Target, a thioredoxin-dependent peroxiredoxin: MIYFYPRDFTPGCTTEADEFSKDYNKFKKAGIEIVGISKDDVDSHRKFCDKMKIPYILLSDIDTEVSKKFGIWGKKKFMGREFMGIIRSTFLVNEKGKIFKVYPKVKPAGHSKEVLEAYANV

Starting design, an 83-residue minibinder: QPERVVEPFYVEAQTATPPALRRIARLFRALARELAGDRLERFEIRIRYRPPGDDDPRRVREARFRFDRGRGLRLVSDRLVLQ

A model of the two together, with the target as the first chain:
């Protein structure tokens, strides 16, 4: 699986990463690779991984071109302001290398178990 | 109509091993198939990374993987990045 998240160290991204990390052994036993993507640089990702004990890889979409190609770079509203950013989303890949499920707007809490259930029903 | 040739993806990992680089490339092949459908002819991903245990910014490397229909996914280069 590959997931996109707005930014390191924010409450939602922390919750999402914490739940995936706690469930990591279940993902590993099922043969499911976890990769996270944000626009943060690798130094931020290193610090975030160290603080949260994240056992999987975080990638930097530094020029935002990956996010734009998948339509998950879009309008966000924060404190009454509109700006562009990564929309929290998840893409599930099966053993044949095809995407079989897309979560285009993710709520962090409970999402790790939601993904595990989706793979169990494949 | 979706493009059968997807423009290169660019990402950076803080560090990666050769098996990890290949796993990343496979995930991006899945993303490229989503963009181009089953008619994907070609895509490329460039992954910037540091070797394990090396955080010197002058030692950032770039691994390039290329997919071509009929030839599969291949590592085509892994070189130091110019500063």
């Amino acid at each position: 699986m590959i997931y996109f998240y707005p930014r390191d160290f924010t409450p939602g991204c922390t919750t999402e990463a914490d739940e995936f990390s706690k469930d990591y052994n279940k993902f590993k036993k099922a043969g499911i690779e976890i990769v996270g993507i944000s626009k943060d640089d690798v130094d931020s990702h290193r610090k975030f991984c160290d603080k949260m004990k994240i056992p999987y890889i975080l990638l930097s979409d530094i020029d935002t071109e990956v996010s734009k190609k998948f339509g998950i770079w879009g309008k966000k509203k924060f404190m009454g302001r509109e700006f562009m950013g990564i929309i929290r989303s998840t893409f599930l890949v099966n053993e044949k290398g095809k995407i079989f499920k897309v979560y285009p707007k993710v709520k962090p809490a409970g999402h790790s178990k939601e993904v595990l259930e989706a793979y169990a029903n494949v | 109509q979706p493009e059968r040739v997807v423009e290169p993806f660019y990402v950076e990992a803080q560090t990666a091993t050769p098996p990890a680089l290949r796993r990343i490339a496979r995930l991006f092949r899945a993303l490229a198939r989503e963009l181009a459908g089953d008619r994907l002819e070609r895509f490329e991903i460039r992954i910037r990374y540091r070797p394990p245990g090396d955080d010197d910014p002058r030692r950032v490397r770039e691994a390039r993987f290329r997919f071509d229909r009929g030839r599969g996914l291949r590592l085509v280069s892994d070189r130091l990045v110019l500063q």

The site was a largely hydrophobic surface, formed by target strand residues I2, V35, I37, I57, L59, F91 and V93 and helix residues V66 and F70, with charged E33, R46 and K69 around it. The binder covered it with its first helix and first strand, and binder E12 made a backbone hydrogen bond with target S60.

All structures and outcomes here were computed rather than measured, with each mutant's effect inferred from how a prediction model rated its interface.

## Mutant 1: Q14D, R23L, F28S

Placed in the starting design, these mutations shifted predicted binding very unfavorably. No reliable complex emerged. Binder F28 had rested on target I2, I37, L59 and V66, a patch that small, polar serine could hardly fill, and binder R23 had formed a salt bridge with target E33. Either loss could have contributed.

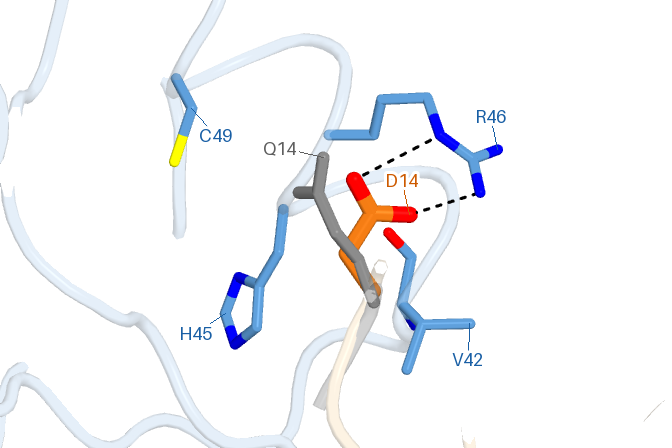
Q14D near target V42, H45, R46 and C49, with the old side chain gray, the new one orange and target residues blue. Each close-up shows one of several predicted models, with close polar atoms joined by dashes; a bond that most other predictions lack is treated as absent in the text.

## Mutant 2: Q14D, P19A

This pair favored predicted binding and gave the new working design. In a binder loop, D14 kept glutamine's packing against target R46 and added a salt bridge. Helix position 19 made no lasting contact before or after. Charge pairing was the likelier explanation, although the mutations were not separated.

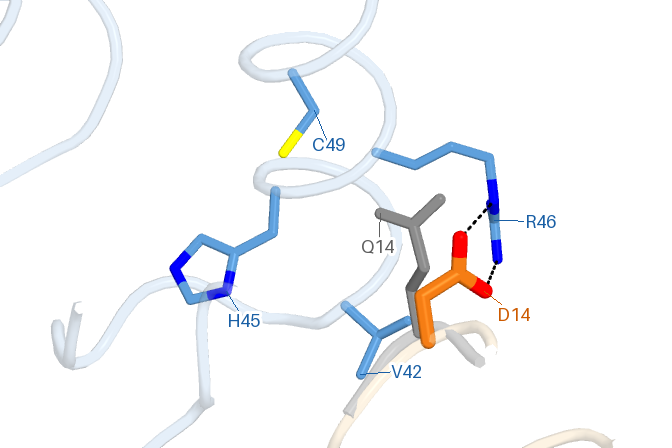
Q14D with target V42, H45, R46 and C49.

## Mutant 3: Y10N, E12F, A20V, R33L

The predicted affinity of this mutant trailed that of the working design. Binder N10 lost tyrosine's packing on target I62, and L33 lost arginine's hydrogen bonds to the backbone of target K96 and G97. Binder F12 preserved the strand's hydrogen bond, and V20 gained target I57 while I24 lost it. No single cause stood out.

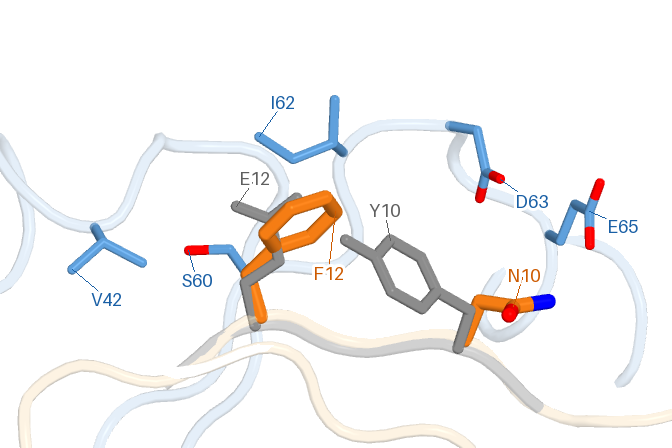
E12F and Y10N near target S60, I62, D63 and E65.

## Mutant 4: E12Y, A30S, L31Q

In the working design, these mutations shifted predicted binding unfavorably. Binder L31 had sat against target I2, F70 and F91. Glutamine kept F70 but turned to I99 and the K69 backbone, and its polar amide probably suited this greasy region poorly. Binder Y12 kept the backbone bond to target S60, and S30 added one to target G97.

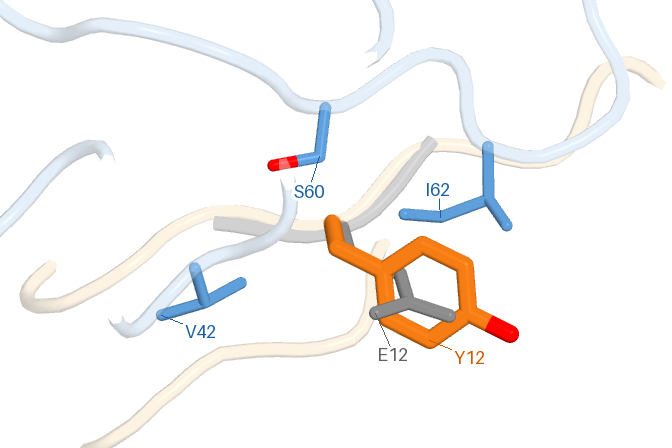
E12Y with target V42, S60 and I62.

## Mutant 5: V6L, A20E

These mutations had a neutral influence on predicted binding and were not kept. Binder loop position 6 stayed clear of the target. Binder E20 reached target I57, which alanine had only grazed, while Y10 lost target I62.

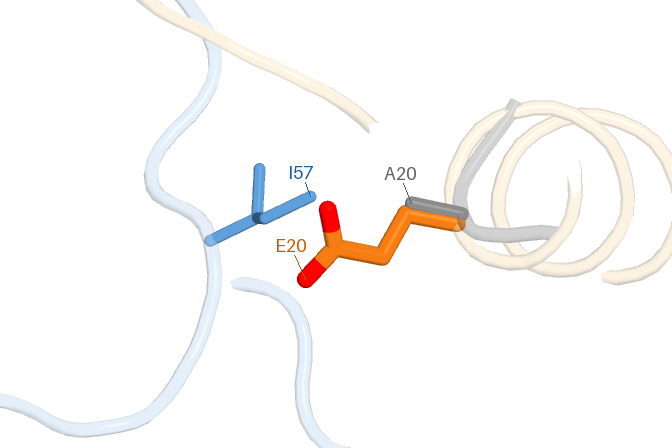
A20E beside target I57.

## Mutant 6: L27I, L31V

The predicted affinity roughly equaled that of the working design, which was retained. Binder I27 kept target V35 and exchanged V93 for I2. The shorter V31 lost target I2 and F91 but touched F70 and I99. Since glutamine had lost the same partners in a poorer mutant, hydrophobicity at position 31 may have mattered more than exact contacts.

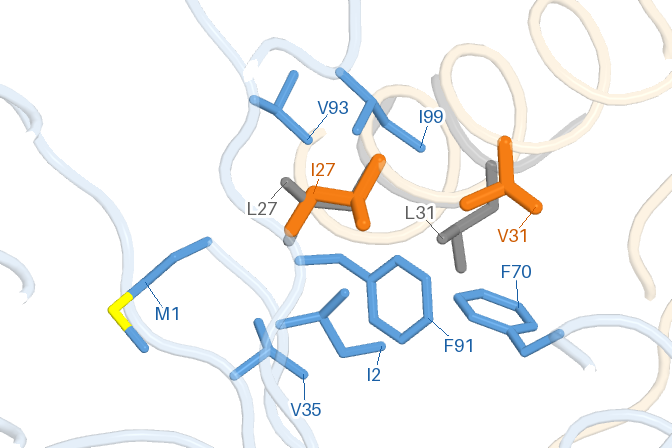
L31V and L27I among target I2, V35, F70, F91, V93 and I99.

## Mutant 7: A20H, I24K, L27I

These mutations shifted predicted binding sharply for the worse. The binder moved on the target. Its H20 and I27 found hydrophobic partners, but K24 lost isoleucine's contact with target L59, and F28 lost target V66. L27I and a larger residue at position 20 had each appeared in neutral mutants, so the main suspect was lysine's charge on a nonpolar surface.

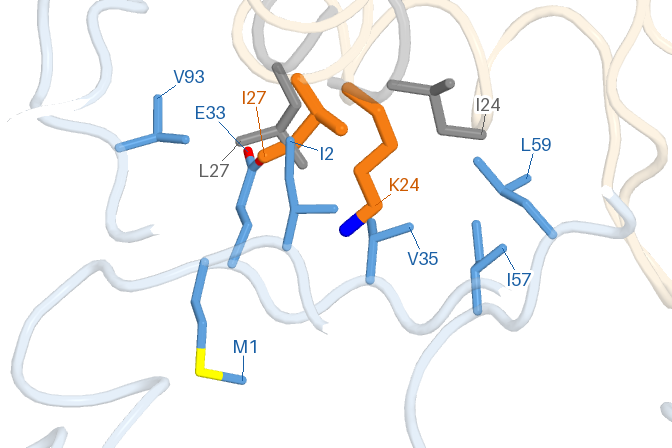
L27I and I24K near target I2, V35, I57, L59 and V93.

## Mutant 8: A13V, D14F

This loop pair was neutral for predicted binding and was set aside. Binder V13 settled on target L59. Binder F14 gave up the salt bridge but lay across target V42, H45, R46 and C49, suggesting that added packing could stand in for charge pairing.

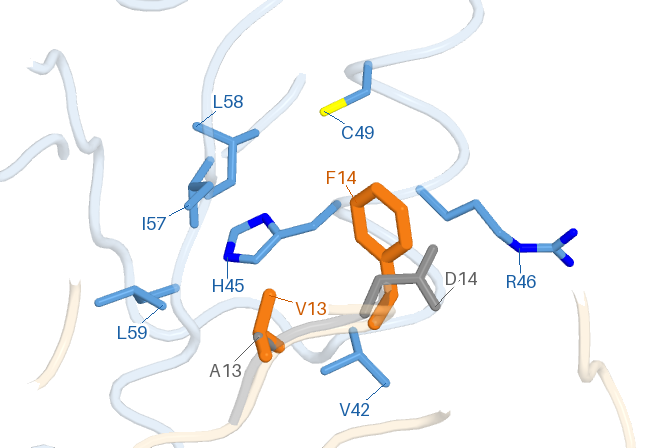
D14F and A13V with target V42, H45, R46, C49 and L59.

## Mutant 9: E7K, F28W, A30I, E34A

Predicted affinity fell far below that of the working design. The model found no dependable placement for the binder. Tryptophan may have been too bulky for the site of binder F28, and isoleucine for that of A30 against target V93. The mutations also shortened binder E34, which had touched target I99, and put a positive charge at position 7, near target K69.

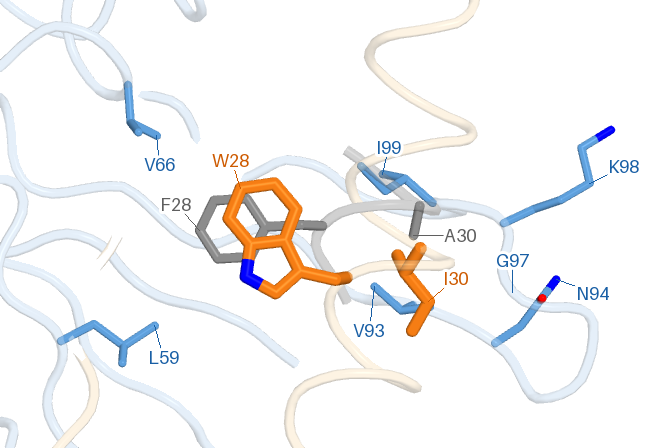
F28W and A30I overlaid on the working design's pose, near target L59, V66, V93 and I99.

## Mutant 10: V11S, R23H, A30L, L31V

This set shifted predicted binding very unfavorably. The pose again became uncertain. Binder V11 had packed on target L59, and R23 had paired with target E33, roles poorly suited to serine and histidine. Leucine at position 30 may have crowded target V93. L31V, tolerated earlier, was a weaker suspect.

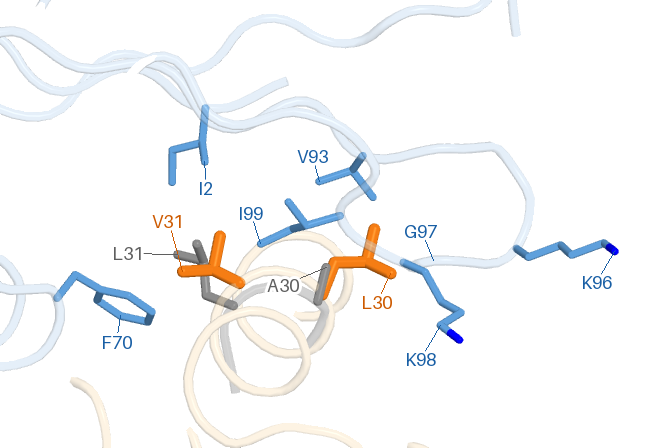
L31V and A30L overlaid on the working design's pose, near target I2, F70, V93 and I99.

## Mutant 11: R23A, I24M, L27W, F28M

These helix mutations disfavored predicted binding. Binder M24 kept isoleucine's partners, and W27 spread over target I2, E33, V35 and I57. However, A23 lost the salt bridge, M28 only brushed target I37 and L59, and binder V11 came away from L59. Tryptophan's wider reach apparently could not compensate.

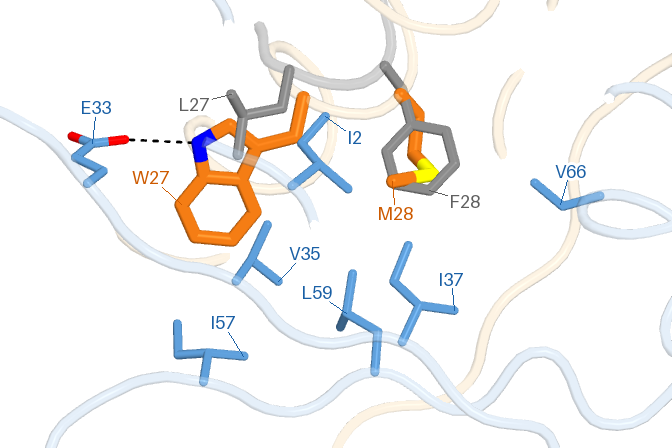
L27W and F28M among target I2, E33, V35, I37, I57 and L59.

## Mutant 12: L31M, R33Q

Predicted affinity about matched that of the working design, so neither mutation was kept. Binder M31 retained leucine's hydrophobic partners and added target F4. Binder Q33 lost arginine's bonds to the backbone of target K96 and G97, so these were either dispensable or offset by methionine.

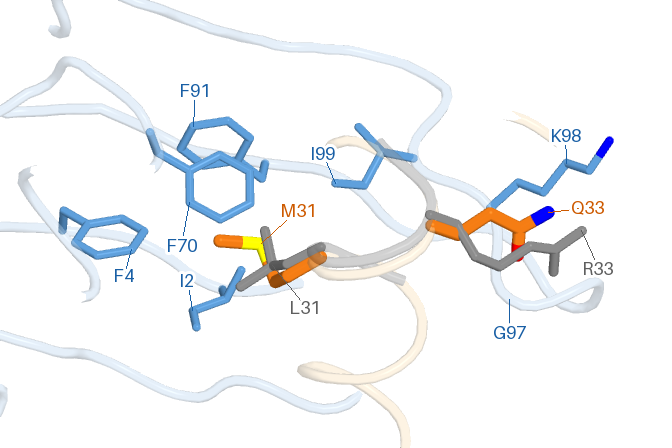
L31M and R33Q near target I2, F4, F70, F91 and G97.

## Mutant 13: A13L, L27V, L35Y

These mutations moved predicted binding in an unfavorable direction. Binder L13 gained target L59, and Y35 packed on target K69 and F70 as leucine had. Binder V27 touched target I2 but lost V35 and V93, perhaps being too short to span them. Binder E12, D14 and F28 also lost some packing.

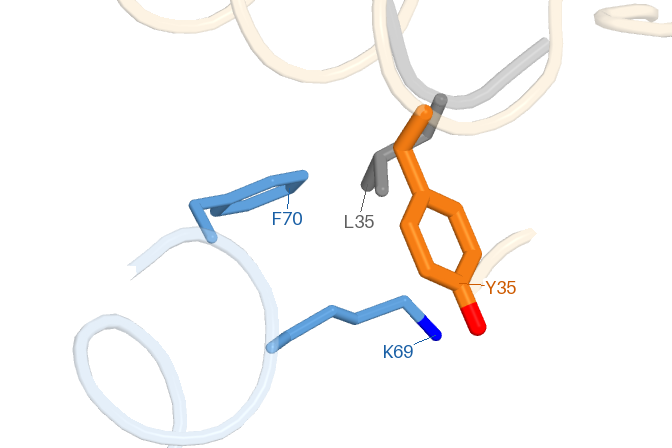
L35Y against target K69 and F70.

## Mutant 14: V6L, A16L, L35K, P51R

This combination favored predicted binding and became the working design. Binder loop residues L6 and L16 made new contacts with target F70 and I57, respectively. Binder K35 kept F70 but lost target K69, and R51 made no steady contact. Wider hydrophobic coverage plausibly helped, although L6 had not engaged the target in mutant 5.

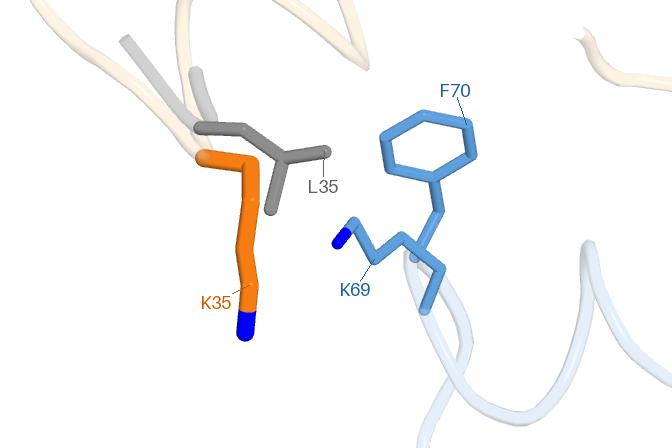
L35K beside target K69 and F70.

## Mutant 15: E12Y, D14V, L31N

The predicted affinity lagged far behind that of the working design. No trustworthy complex was obtained. Valine could not form binder D14's salt bridge with target R46, and asparagine put a polar group where L31 had met target I2, F70 and F91. This echoed mutant 4, though both mutants also carried E12Y.

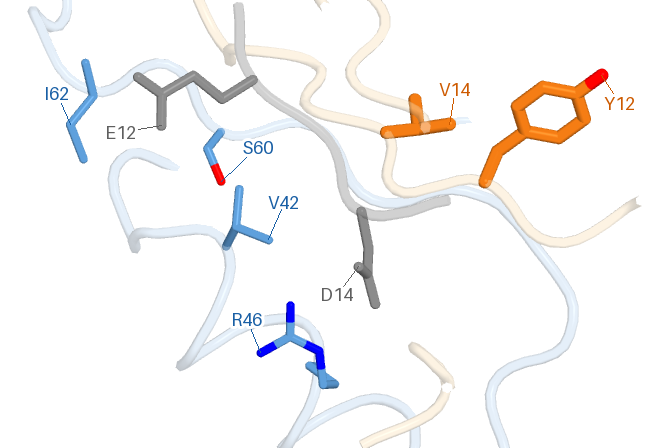
E12Y and D14V overlaid on the working design's pose, near target V42, R46, S60 and I62.

## Mutant 16: Q1G, Y10H, D55P

These mutations shifted predicted binding favorably and were kept. Binder positions 1 and 55 made no steady target contact, and H10, like tyrosine, only skimmed target D61, D63 and V66. Binder K35 gained packing on target K69, but the contacts did not really explain the improvement.

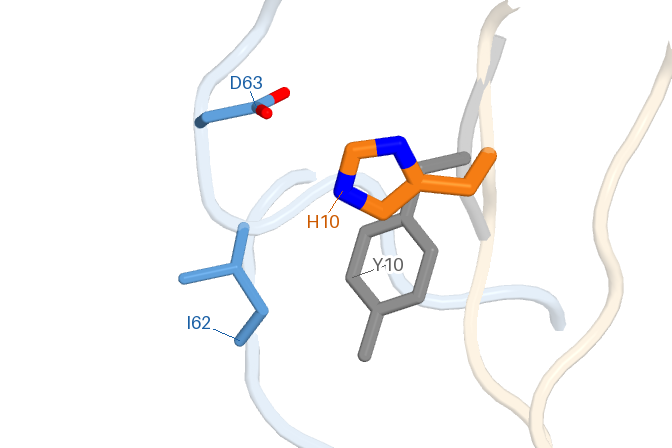
Y10H near target I62 and D63.

## What the predictions favored

Mutant 16 was the best design, with a confidently modelled interface and predicted binding far better than at the start. It carried Q1G, V6L, Y10H, Q14D, A16L, P19A, L35K, P51R and D55P.

Final sequence: GPERVLEPFHVEADTLTPAALRRIARLFRALAREKAGDRLERFEIRIRYRRPGDPDPRRVREARFRFDRGRGLRLVSDRLVLQ

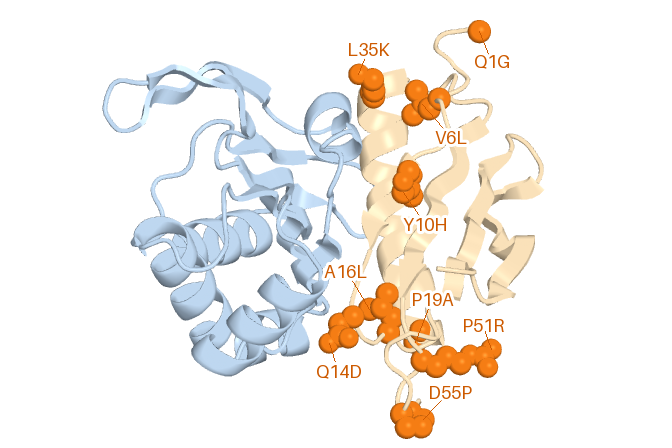
The final complex, with the target pale blue, the binder pale orange and side chains that differ from the start as orange spheres.

Because mutations came in groups, each preference remained an inference. The predictions favored a hydrophobic binder core: V11 and I24 on target L59, F28 on target L59, V66 and F70, leucine or isoleucine at 27 on target V35, and leucine, methionine or valine at 31 on target F70. Binder F9 and the backbone bond from position 12 to target S60 held the strand alongside.

Around that core, they favored binder R23 opposite target E33, aspartate or phenylalanine at 14 by target R46, and leucines at 6 and 16 covering target F70 and I57. The binder changes to avoid, going by the poorer mutants, were polar or charged residues at 11, 24, 28 and 31, valine at 27, bulky residues at 30, and replacement of R23 or F28.